Target, a COI1 F-box domain-containing protein from lettuce (Lactuca sativa), possibly a single domain of it: MNGRSLETLDIQFCRLSDDMVLKHLKPLLNLRVLDISYCRKFTAKSLVAFGNQCTSLIHLKRNNYPTKEFPAMDDSEAKAIADTMPKLQHLKLWFGRFGDSGLCEILSKCKYLKHLDIRACWNVKLEGNLKKMCQKLVCFRIHDCKFIESDLYDMIFPNGLGYKDPFTQLEARSNQF

Starting antibody Fv: VH: QVQLVQSGAEVKKPGSSVKVSCKASGGTLSNLVISWVRQAPGQGLEWMGWILSLFELTNYAQKFQGRVIITADESSNTAYMELNSLKSEDTAVYYCAKIMSSTRGGWIYLPGSALDIWGQGTMVTVSS VL: DIVLTQTPLSLPVSLGDQASISCRSSQSVVYSDGNTYLHWYLQKPGQSPKLLIYKVSERASGVPDRFSGSGSGTDFTLKISRVEAEDLGVYFCSQKGRGGRITFGAGTKLELK

In silico complex, binder last:
Amino acid sequence: MNGRSLETLDIQFCRLSDDMVLKHLKPLLNLRVLDISYCRKFTAKSLVAFGNQCTSLIHLKRNNYPTKEFPAMDDSEAKAIADTMPKLQHLKLWFGRFGDSGLCEILSKCKYLKHLDIRACWNVKLEGNLKKMCQKLVCFRIHDCKFIESDLYDMIFPNGLGYKDPFTQLEARSNQF
Amino acid sequence: QVQLVQSGAEVKKPGSSVKVSCKASGGTLSNLVISWVRQAPGQGLEWMGWILSLFELTNYAQKFQGRVIITADESSNTAYMELNSLKSEDTAVYYCAKIMSSTRGGWIYLPGSALDIWGQGTMVTVSS
Amino acid sequence: DIVLTQTPLSLPVSLGDQASISCRSSQSVVYSDGNTYLHWYLQKPGQSPKLLIYKVSERASGVPDRFSGSGSGTDFTLKISRVEAEDLGVYFCSQKGRGGRITFGAGTKLELK
């Protein structure tokens, strides 16, 4: 209701949980650009909720945190994106935890995808047909060297973890409009 | 062994801009963090900012925020520092320098922002 | 930001003297990972700065062992056990802040009496 005309939503670094998203997110039918990067408490559940409520999405940024440990493979967010966001044209997934299987699901189901940035998705190997599928994109970025994630954490977050409270952003827009 | 070679000296008028280049050899620019440091005649060192081009990341010193633009061109292996709205107090030698790194098991470590390789410096003179 | 204060600003010496240069920070420079990223550079006349000491006490490659660094918390010292002619110039301390930001001290000029 409060965001029905909204075309762009940037809630980077929010501290909301999946449960809060599931309880409070309403349809944003005109939303085309979503940035939910660095939202530490979001999992694939939040991505499904956003995908189901934001049916016009064409640009998603979901950069994850670099970690102090080597990240384990987890395809769940990639599957959520592939299953619920078939209209995506631009996708940015820095530090994604998915491997080739998750990438294959995205490329197969997001048929309008033109721009893909998967830098620091260290579990992606581009084996089999994946290299060819990525070569068909207008713009494809992947890393050519591996930086240790604890060092990158300091560079990406120069003031420490900068959580923006999404309730404050949503409330502020509600009060103004 | 990385080497950094900078563009030549420039003379500029107040209010104009300067763009200094820093070409890397012996290493790929996207694997480096390039910092820019200036030194006015007879003065100390001032850090201006850095770039890690792989992730399109820049960080600027507060003093230069809004006037400095640090960029990189991966195809020419060259970093750039552009300083706008020049004033006479911007007369200085401008250095590019590499943040120290090490490689272990295919991973790059950036352990402390020590500047281990410096360019030769570029004198920029701002006078009317 | 952290301010680094070097003392003295000028240090006249004779060759063969022991020299000691102080760098004091306005607040602790112990980084979030527990390391102290306090570095020393020498700039000889007409040259680019060169890294001497990193992480308080580690000598950079090719730096003679007459150079030593020490300190903790907010107080750091560079020592030269026996000054040689090639050691003359300006010494800067620096530190790593958040986001790889860098702060320099004002410098200490090591010069002949």

The site centred on the target stretch from Arg141 to Asn159, mostly loop with a short helix around Asp151 to Ile156, and included nearby loop residues such as Phe70, Trp94, Arg119 and Trp122. Below, H: and L: mark the antibody's heavy and light chains, target residues have no prefix, and numbering is sequential along each chain. All structures and binding effects were computed, and none was measured. The starting design served as the initial running best.

Trial 1 changed H:Gly106 to Ser in CDR-H3, where the glycine had only grazed Lys146. Predicted affinity was far lower, and the complex could not be modelled reliably. So faint a contact did not explain the drop; the loop may have needed a backbone shape that glycine adopts most easily.

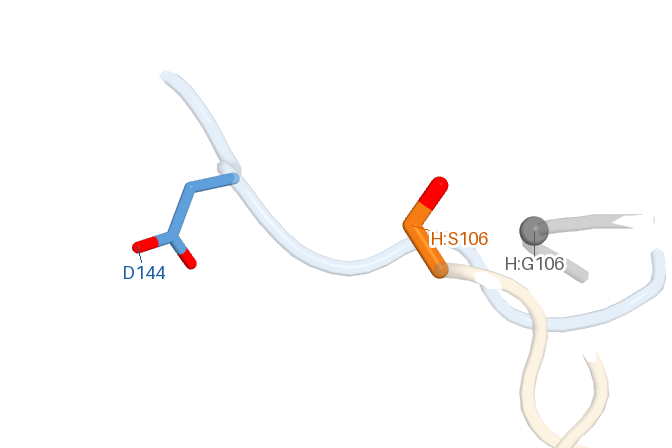
H:Gly106 to Ser near Asp144, with the old side chain gray, the new one orange and target residues blue. Here and below, any dashes link polar atoms that lie close in one sampled model; the text goes by what most predictions agree on, which may be fewer bonds.

Trial 2 mutated H:Leu110 to Thr. This CDR-H3 leucine lay against Phe147 and Asp151, and its backbone hydrogen-bonded to Asp151. The variant ranked far lower and had no dependable binding geometry. Threonine, shorter and more polar, probably could not cover Phe147 as leucine did.

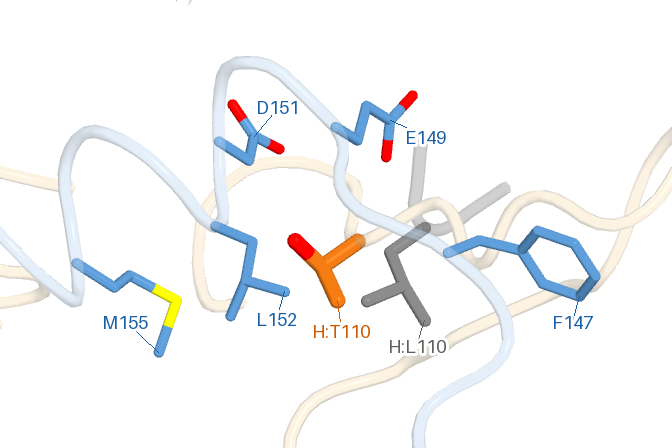
H:Leu110 to Thr, with Phe147, Asp151 and Met155.

Trial 3 combined H:Trp107 to Phe with L:Gly99 to Met. The CDR-H3 tryptophan touched Phe70, Trp122, Lys146, Phe147 and Ile148, while the CDR-L3 glycine made a backbone-to-backbone hydrogen bond with Asp154. Computed binding went down sharply, leaving the placement uncertain. A smaller ring may have underfilled the broad patch, or methionine may have crowded the light-chain loop.

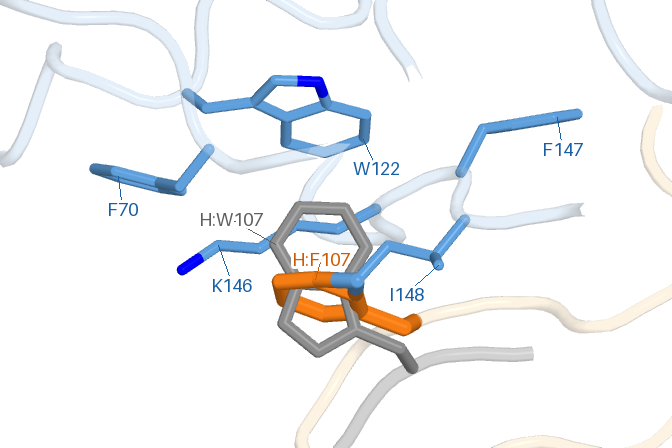
H:Trp107 to Phe, with Phe70, Trp122, Lys146, Phe147 and Ile148.

Trial 4 paired H:Phe55 to Leu with L:Ser32 to Thr. The CDR-H2 phenylalanine nestled among Trp94, Phe95, Arg119, Ala120 and Leu152; the CDR-L1 serine had no lasting target contact. The pair was far inferior by the score, with no trustworthy model of the complex. Losing a flat ring from an aromatic pocket seemed the likelier cause, although it was not isolated.

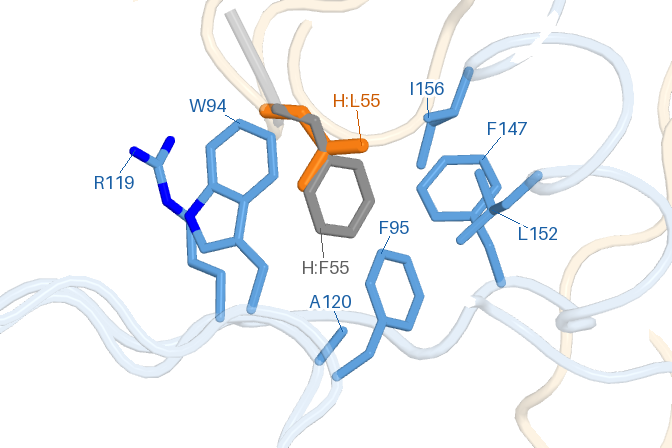
H:Phe55 to Leu, laid onto the earlier design's pose, with Trp94, Phe95, Arg119 and Leu152.

Trial 5 introduced L:Tyr31 to His in CDR-L1 and L:Gly99 to Arg. Both original residues met Asp154, the tyrosine by packing and the glycine through its backbone. The modelled interaction got much weaker, and the arrangement was unresolved. A positive charge might suit an aspartate, but arginine's bulk or histidine's smaller ring may have outweighed that.

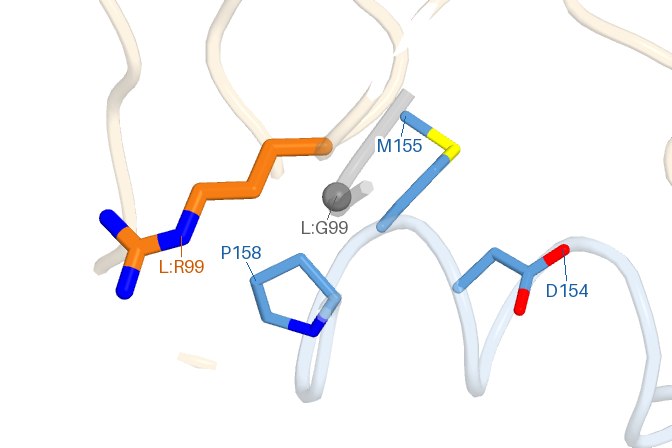
L:Gly99 to Arg, with Asp154, Met155 and Pro158.

Trial 6 made two conservative mutations, H:Tyr109 to Phe in CDR-H3 and L:Arg98 to Lys in CDR-L3, at residues resting on Ile148 and Pro158, respectively. Predicted affinity was about the same, and the running best was kept. Phenylalanine still met Ile148, lysine only brushed Pro158, and H:Leu110 stopped packing against Asp151. The tyrosine hydroxyl and the proline contact apparently mattered little.

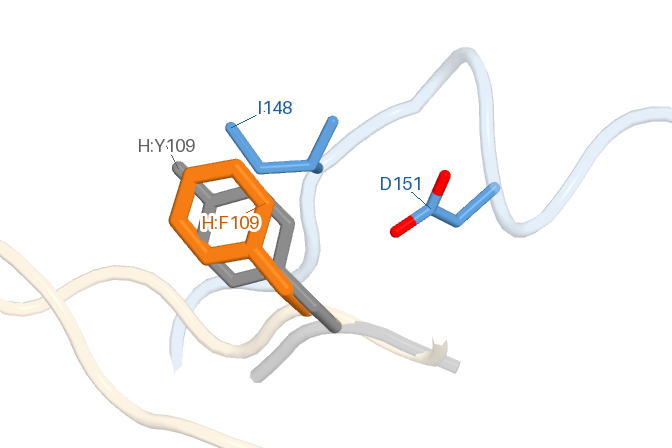
H:Tyr109 to Phe, with Ile148 and Asp151.

Trial 7 changed H:Ile108 to Phe and H:Leu110 to Arg. The CDR-H3 isoleucine touched Cys145 and Phe147 and hydrogen-bonded backbone to backbone with Lys146 and Ile148; the leucine bridged Phe147 and Asp151. The design ranked much lower and could not be placed with confidence. The larger side chains perhaps did not fit around Phe147, whatever attraction Asp151 offered arginine.

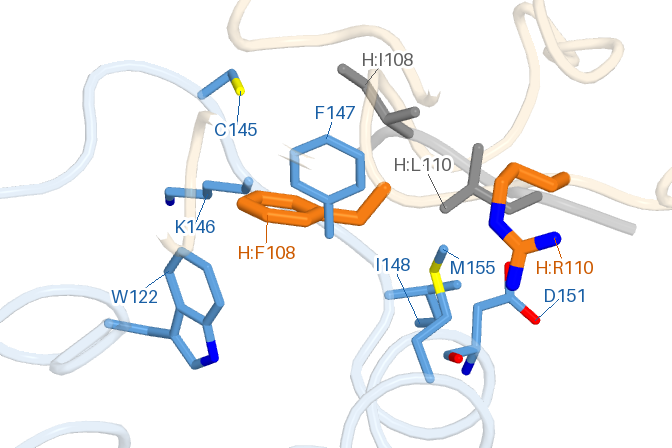
H:Ile108 to Phe and H:Leu110 to Arg, laid onto the earlier design's pose, with Cys145, Phe147 and Asp151.

Trial 8 mutated the same residues beside Phe147, this time H:Ile108 to Ser and H:Leu110 to Phe. Computed binding went far down, again without a reliable geometry. Serine gave up nonpolar surface and phenylalanine added a rigid ring, and either could have spoiled the fit.

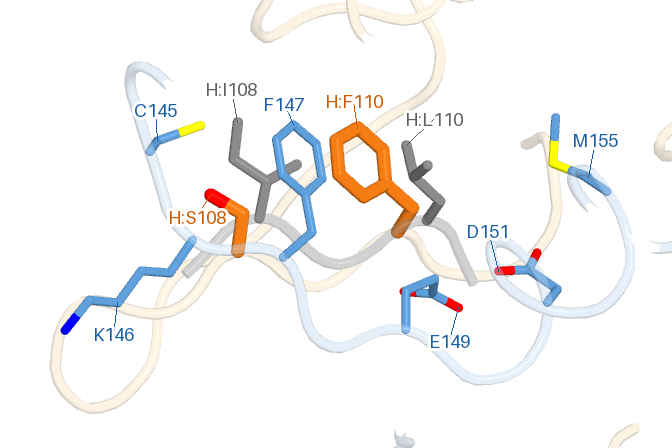
H:Ile108 to Ser and H:Leu110 to Phe, with Cys145, Phe147 and Asp151.

Trial 9 brought together H:Trp107 to Tyr, on the patch around Phe70 and Trp122, and L:Gly99 to Asn, at the backbone link to Asp154. The variant was inferior by the score, and its placement was uncertain. The loss was milder than in trial 3, possibly because tyrosine replaced tryptophan better or asparagine replaced glycine better.

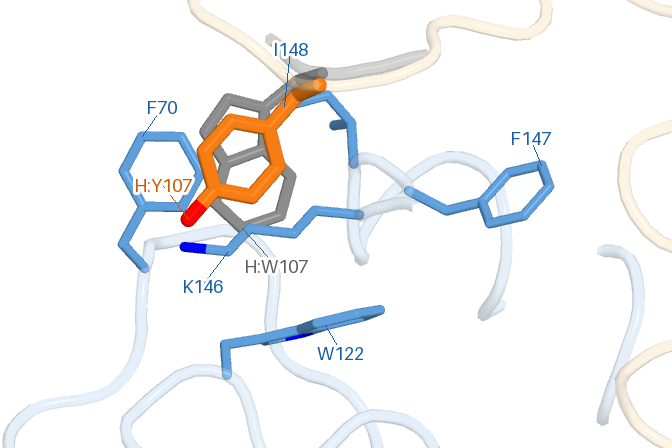
H:Trp107 to Tyr, with Phe70, Trp122, Lys146, Phe147 and Ile148.

Trial 10 changed H:Ser30 to Arg in CDR-H1, where serine had hydrogen-bonded to Asp144. Predicted affinity was higher, and this design became the running best. Arginine formed a salt bridge with Asp144 and a hydrogen bond to the Ile142 backbone. These probably outweighed its closeness to the like-charged Arg141 and the loss of a salt bridge between Arg141 and framework H:Glu74. H:Leu57 also gained contact with Trp94.

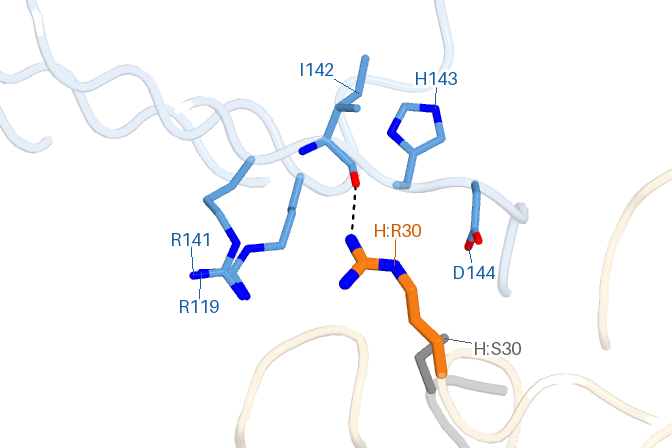
H:Ser30 to Arg, with Arg141, Ile142 and Asp144.

Trial 11, now with H:Arg30 in place, combined H:Leu54 to Lys and H:Tyr109 to Trp. The CDR-H2 leucine lay on His143 and Phe147 and hydrogen-bonded to Arg119 through its backbone; the tyrosine touched Ile148. The modelled interaction got far weaker, and no dependable complex emerged. Lysine may have been unwelcome on a largely nonpolar surface near Arg119, or tryptophan too bulky.

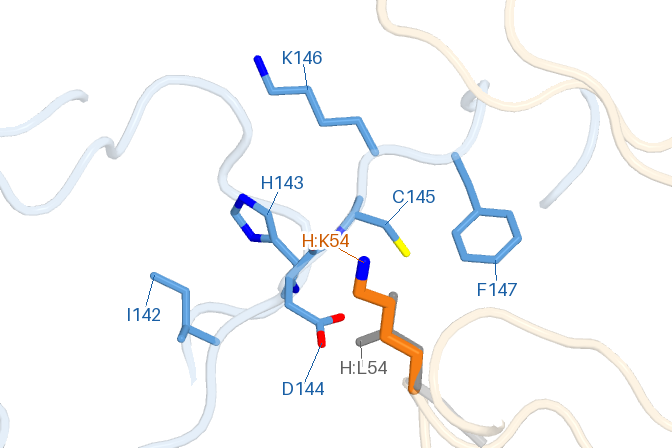
H:Leu54 to Lys, laid onto the earlier design's pose, with His143 and Phe147.

Trial 12 mutated H:Leu110 to His. In the running best, the leucine touched Met155 as well as Phe147 and Asp151. The variant ranked far lower, with its binding geometry in doubt. Like threonine, the polar ring seemed a poor substitute for leucine's nonpolar shape.

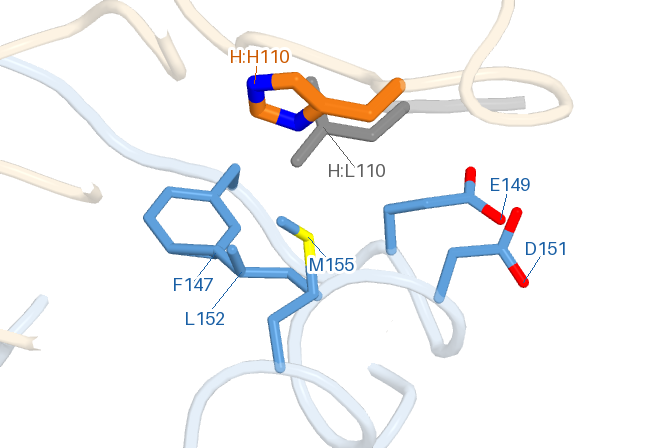
H:Leu110 to His, with Phe147, Asp151 and Met155.

Trial 13 changed H:Asn31 to Arg, at a CDR-H1 position resting against Cys145. Computed binding was essentially unchanged, so the mutation was not carried forward. Arginine kept that contact and H:Arg30 packed against Asp144, but the added charge found no salt bridge, which may explain the neutral result.

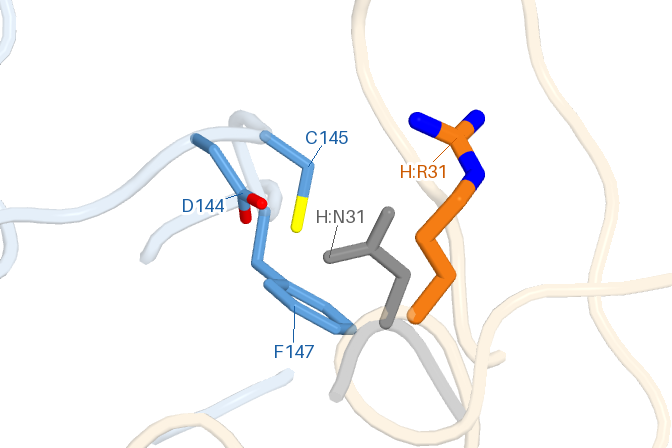
H:Asn31 to Arg, with Asp144, Cys145 and Phe147.

Trial 14 paired H:Phe55 to Leu, in the pocket by Trp94 and Phe95, with L:Lys96 to Arg, at a CDR-L3 salt bridge to Asp154. Predicted affinity was much lower, and the complex was not reliably modelled. The mutation shared with trial 4 cast suspicion on the lost phenylalanine, though arginine might also have fitted badly.

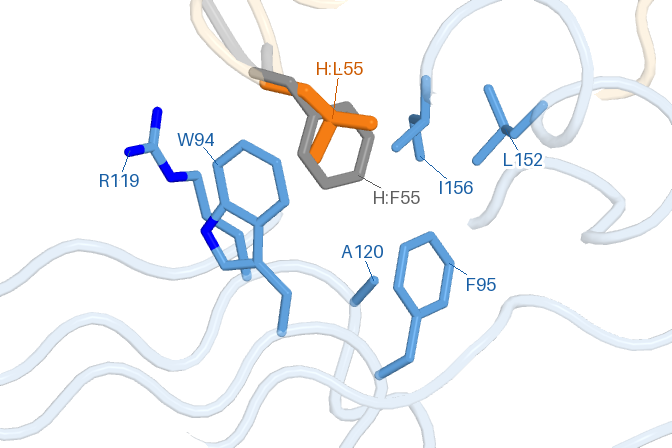
H:Phe55 to Leu, laid onto the earlier design's pose, with Trp94, Phe95, Arg119 and Leu152.

Trial 15 introduced H:Trp50 to Leu and H:Ile108 to Glu. The CDR-H2 tryptophan covered Met155, and the isoleucine lay against Cys145 and Phe147. The result was far inferior by the score. H:Leu50 made no persistent target contact, while H:Glu108 kept the backbone bonds and Phe147 but lost Cys145. H:Leu110 gained contact with Glu149 but lost its hydrogen bond to Asp151. Reduced nonpolar packing was a plausible cause.

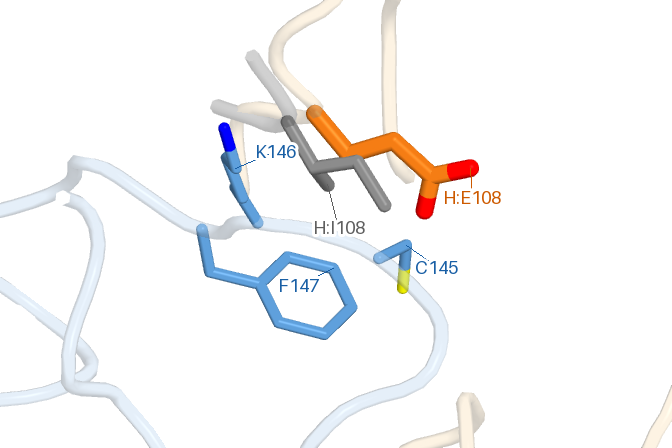
H:Ile108 to Glu, with Cys145, Lys146 and Phe147.

Trial 16 changed H:Tyr109 to Glu, beside Ile148, and H:Leu110 to Gly, where leucine touched Phe147, Asp151 and Met155. Computed binding went down steeply. Glutamate still lay on Ile148 and glycine kept the backbone bond to Asp151, but the leucine's packing vanished, as did the contact of H:Leu57 with Trp94. The backbone bond apparently could not make up for the missing side chain.

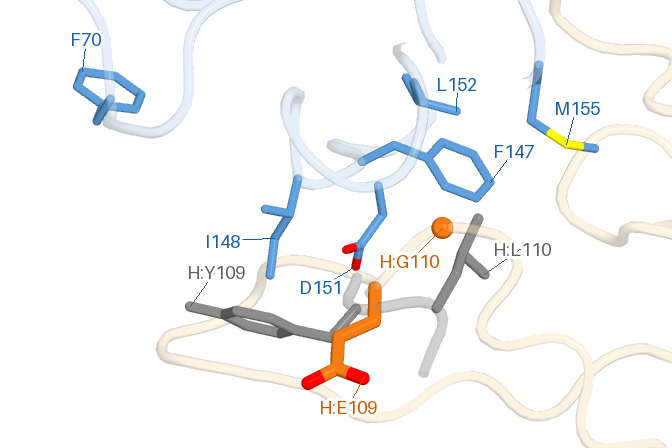
H:Tyr109 to Glu and H:Leu110 to Gly, with Phe147, Ile148, Asp151 and Met155.

Trial 17 combined H:Tyr109 to Glu, again beside Ile148, with L:Gly100 to Phe, at a CDR-L3 position that only skimmed Asp154. The modelled interaction got stronger, and both mutations entered the running best. Glutamate retained Ile148, and phenylalanine spread over Asp151, Asp154 and Met155. L:Gly99 gained a backbone hydrogen bond to Asp154, while H:Leu57 lost Trp94. The new ring plausibly filled empty space against the helix, but neither mutation was tested alone.

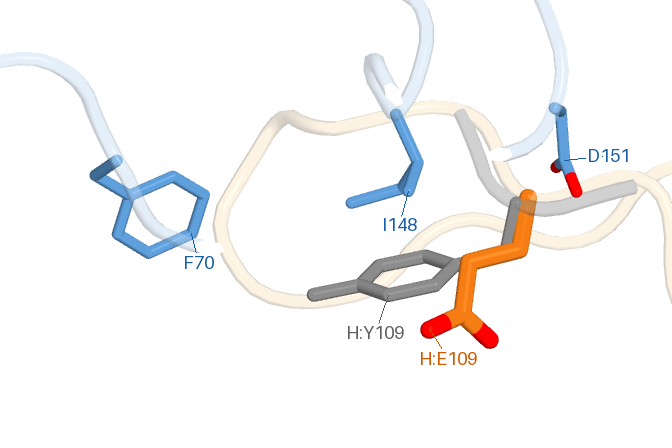
H:Tyr109 to Glu, with Phe70, Ile148 and Asp151.

The overall best design carried H:Ser30 to Arg, H:Tyr109 to Glu and L:Gly100 to Phe. It ranked far higher than the start, and its interface was predicted with confidence.

Final sequence: VH: QVQLVQSGAEVKKPGSSVKVSCKASGGTLRNLVISWVRQAPGQGLEWMGWILSLFELTNYAQKFQGRVIITADESSNTAYMELNSLKSEDTAVYYCAKIMSSTRGGWIELPGSALDIWGQGTMVTVSS VL: DIVLTQTPLSLPVSLGDQASISCRSSQSVVYSDGNTYLHWYLQKPGQSPKLLIYKVSERASGVPDRFSGSGSGTDFTLKISRVEAEDLGVYFCSQKGRGFRITFGAGTKLELK

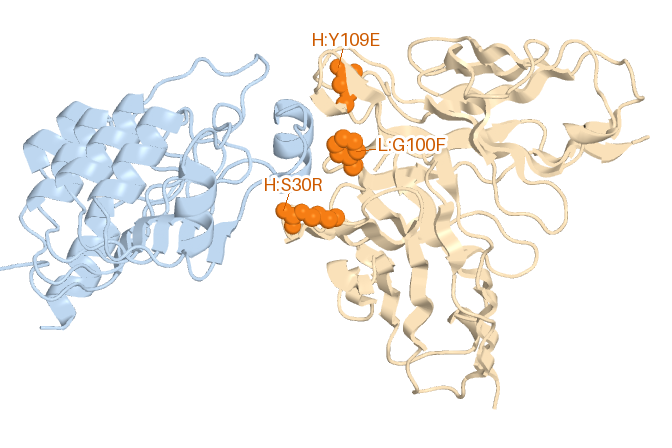
The final complex, with the target pale blue, the binder pale orange and side chains differing from the start as orange spheres.

Overall, the predictions favored a closely fitted nonpolar core around Phe147, supplied by H:Leu54, H:Ile108 and H:Leu110 and braced by CDR-H3 backbone hydrogen bonds. They favored large aromatics alongside it: H:Trp107 by Phe70 and Trp122, H:Phe55 by Trp94, and H:Trp50 and L:Phe100 on Met155. At the rim, the best model offered complementary charges, with H:Arg30 at Asp144, L:Lys96 at Asp154, and H:Glu56 at Arg119 and Arg141. Positions H:31, H:109 and L:98 appeared more forgiving.

The predictions argued most directly against replacing H:Gly106 or putting a polar residue at H:110. They also disfavored shrinking the aromatic anchors, altering or charging the core, and adding a side chain at L:Gly99, although that evidence came from paired mutations.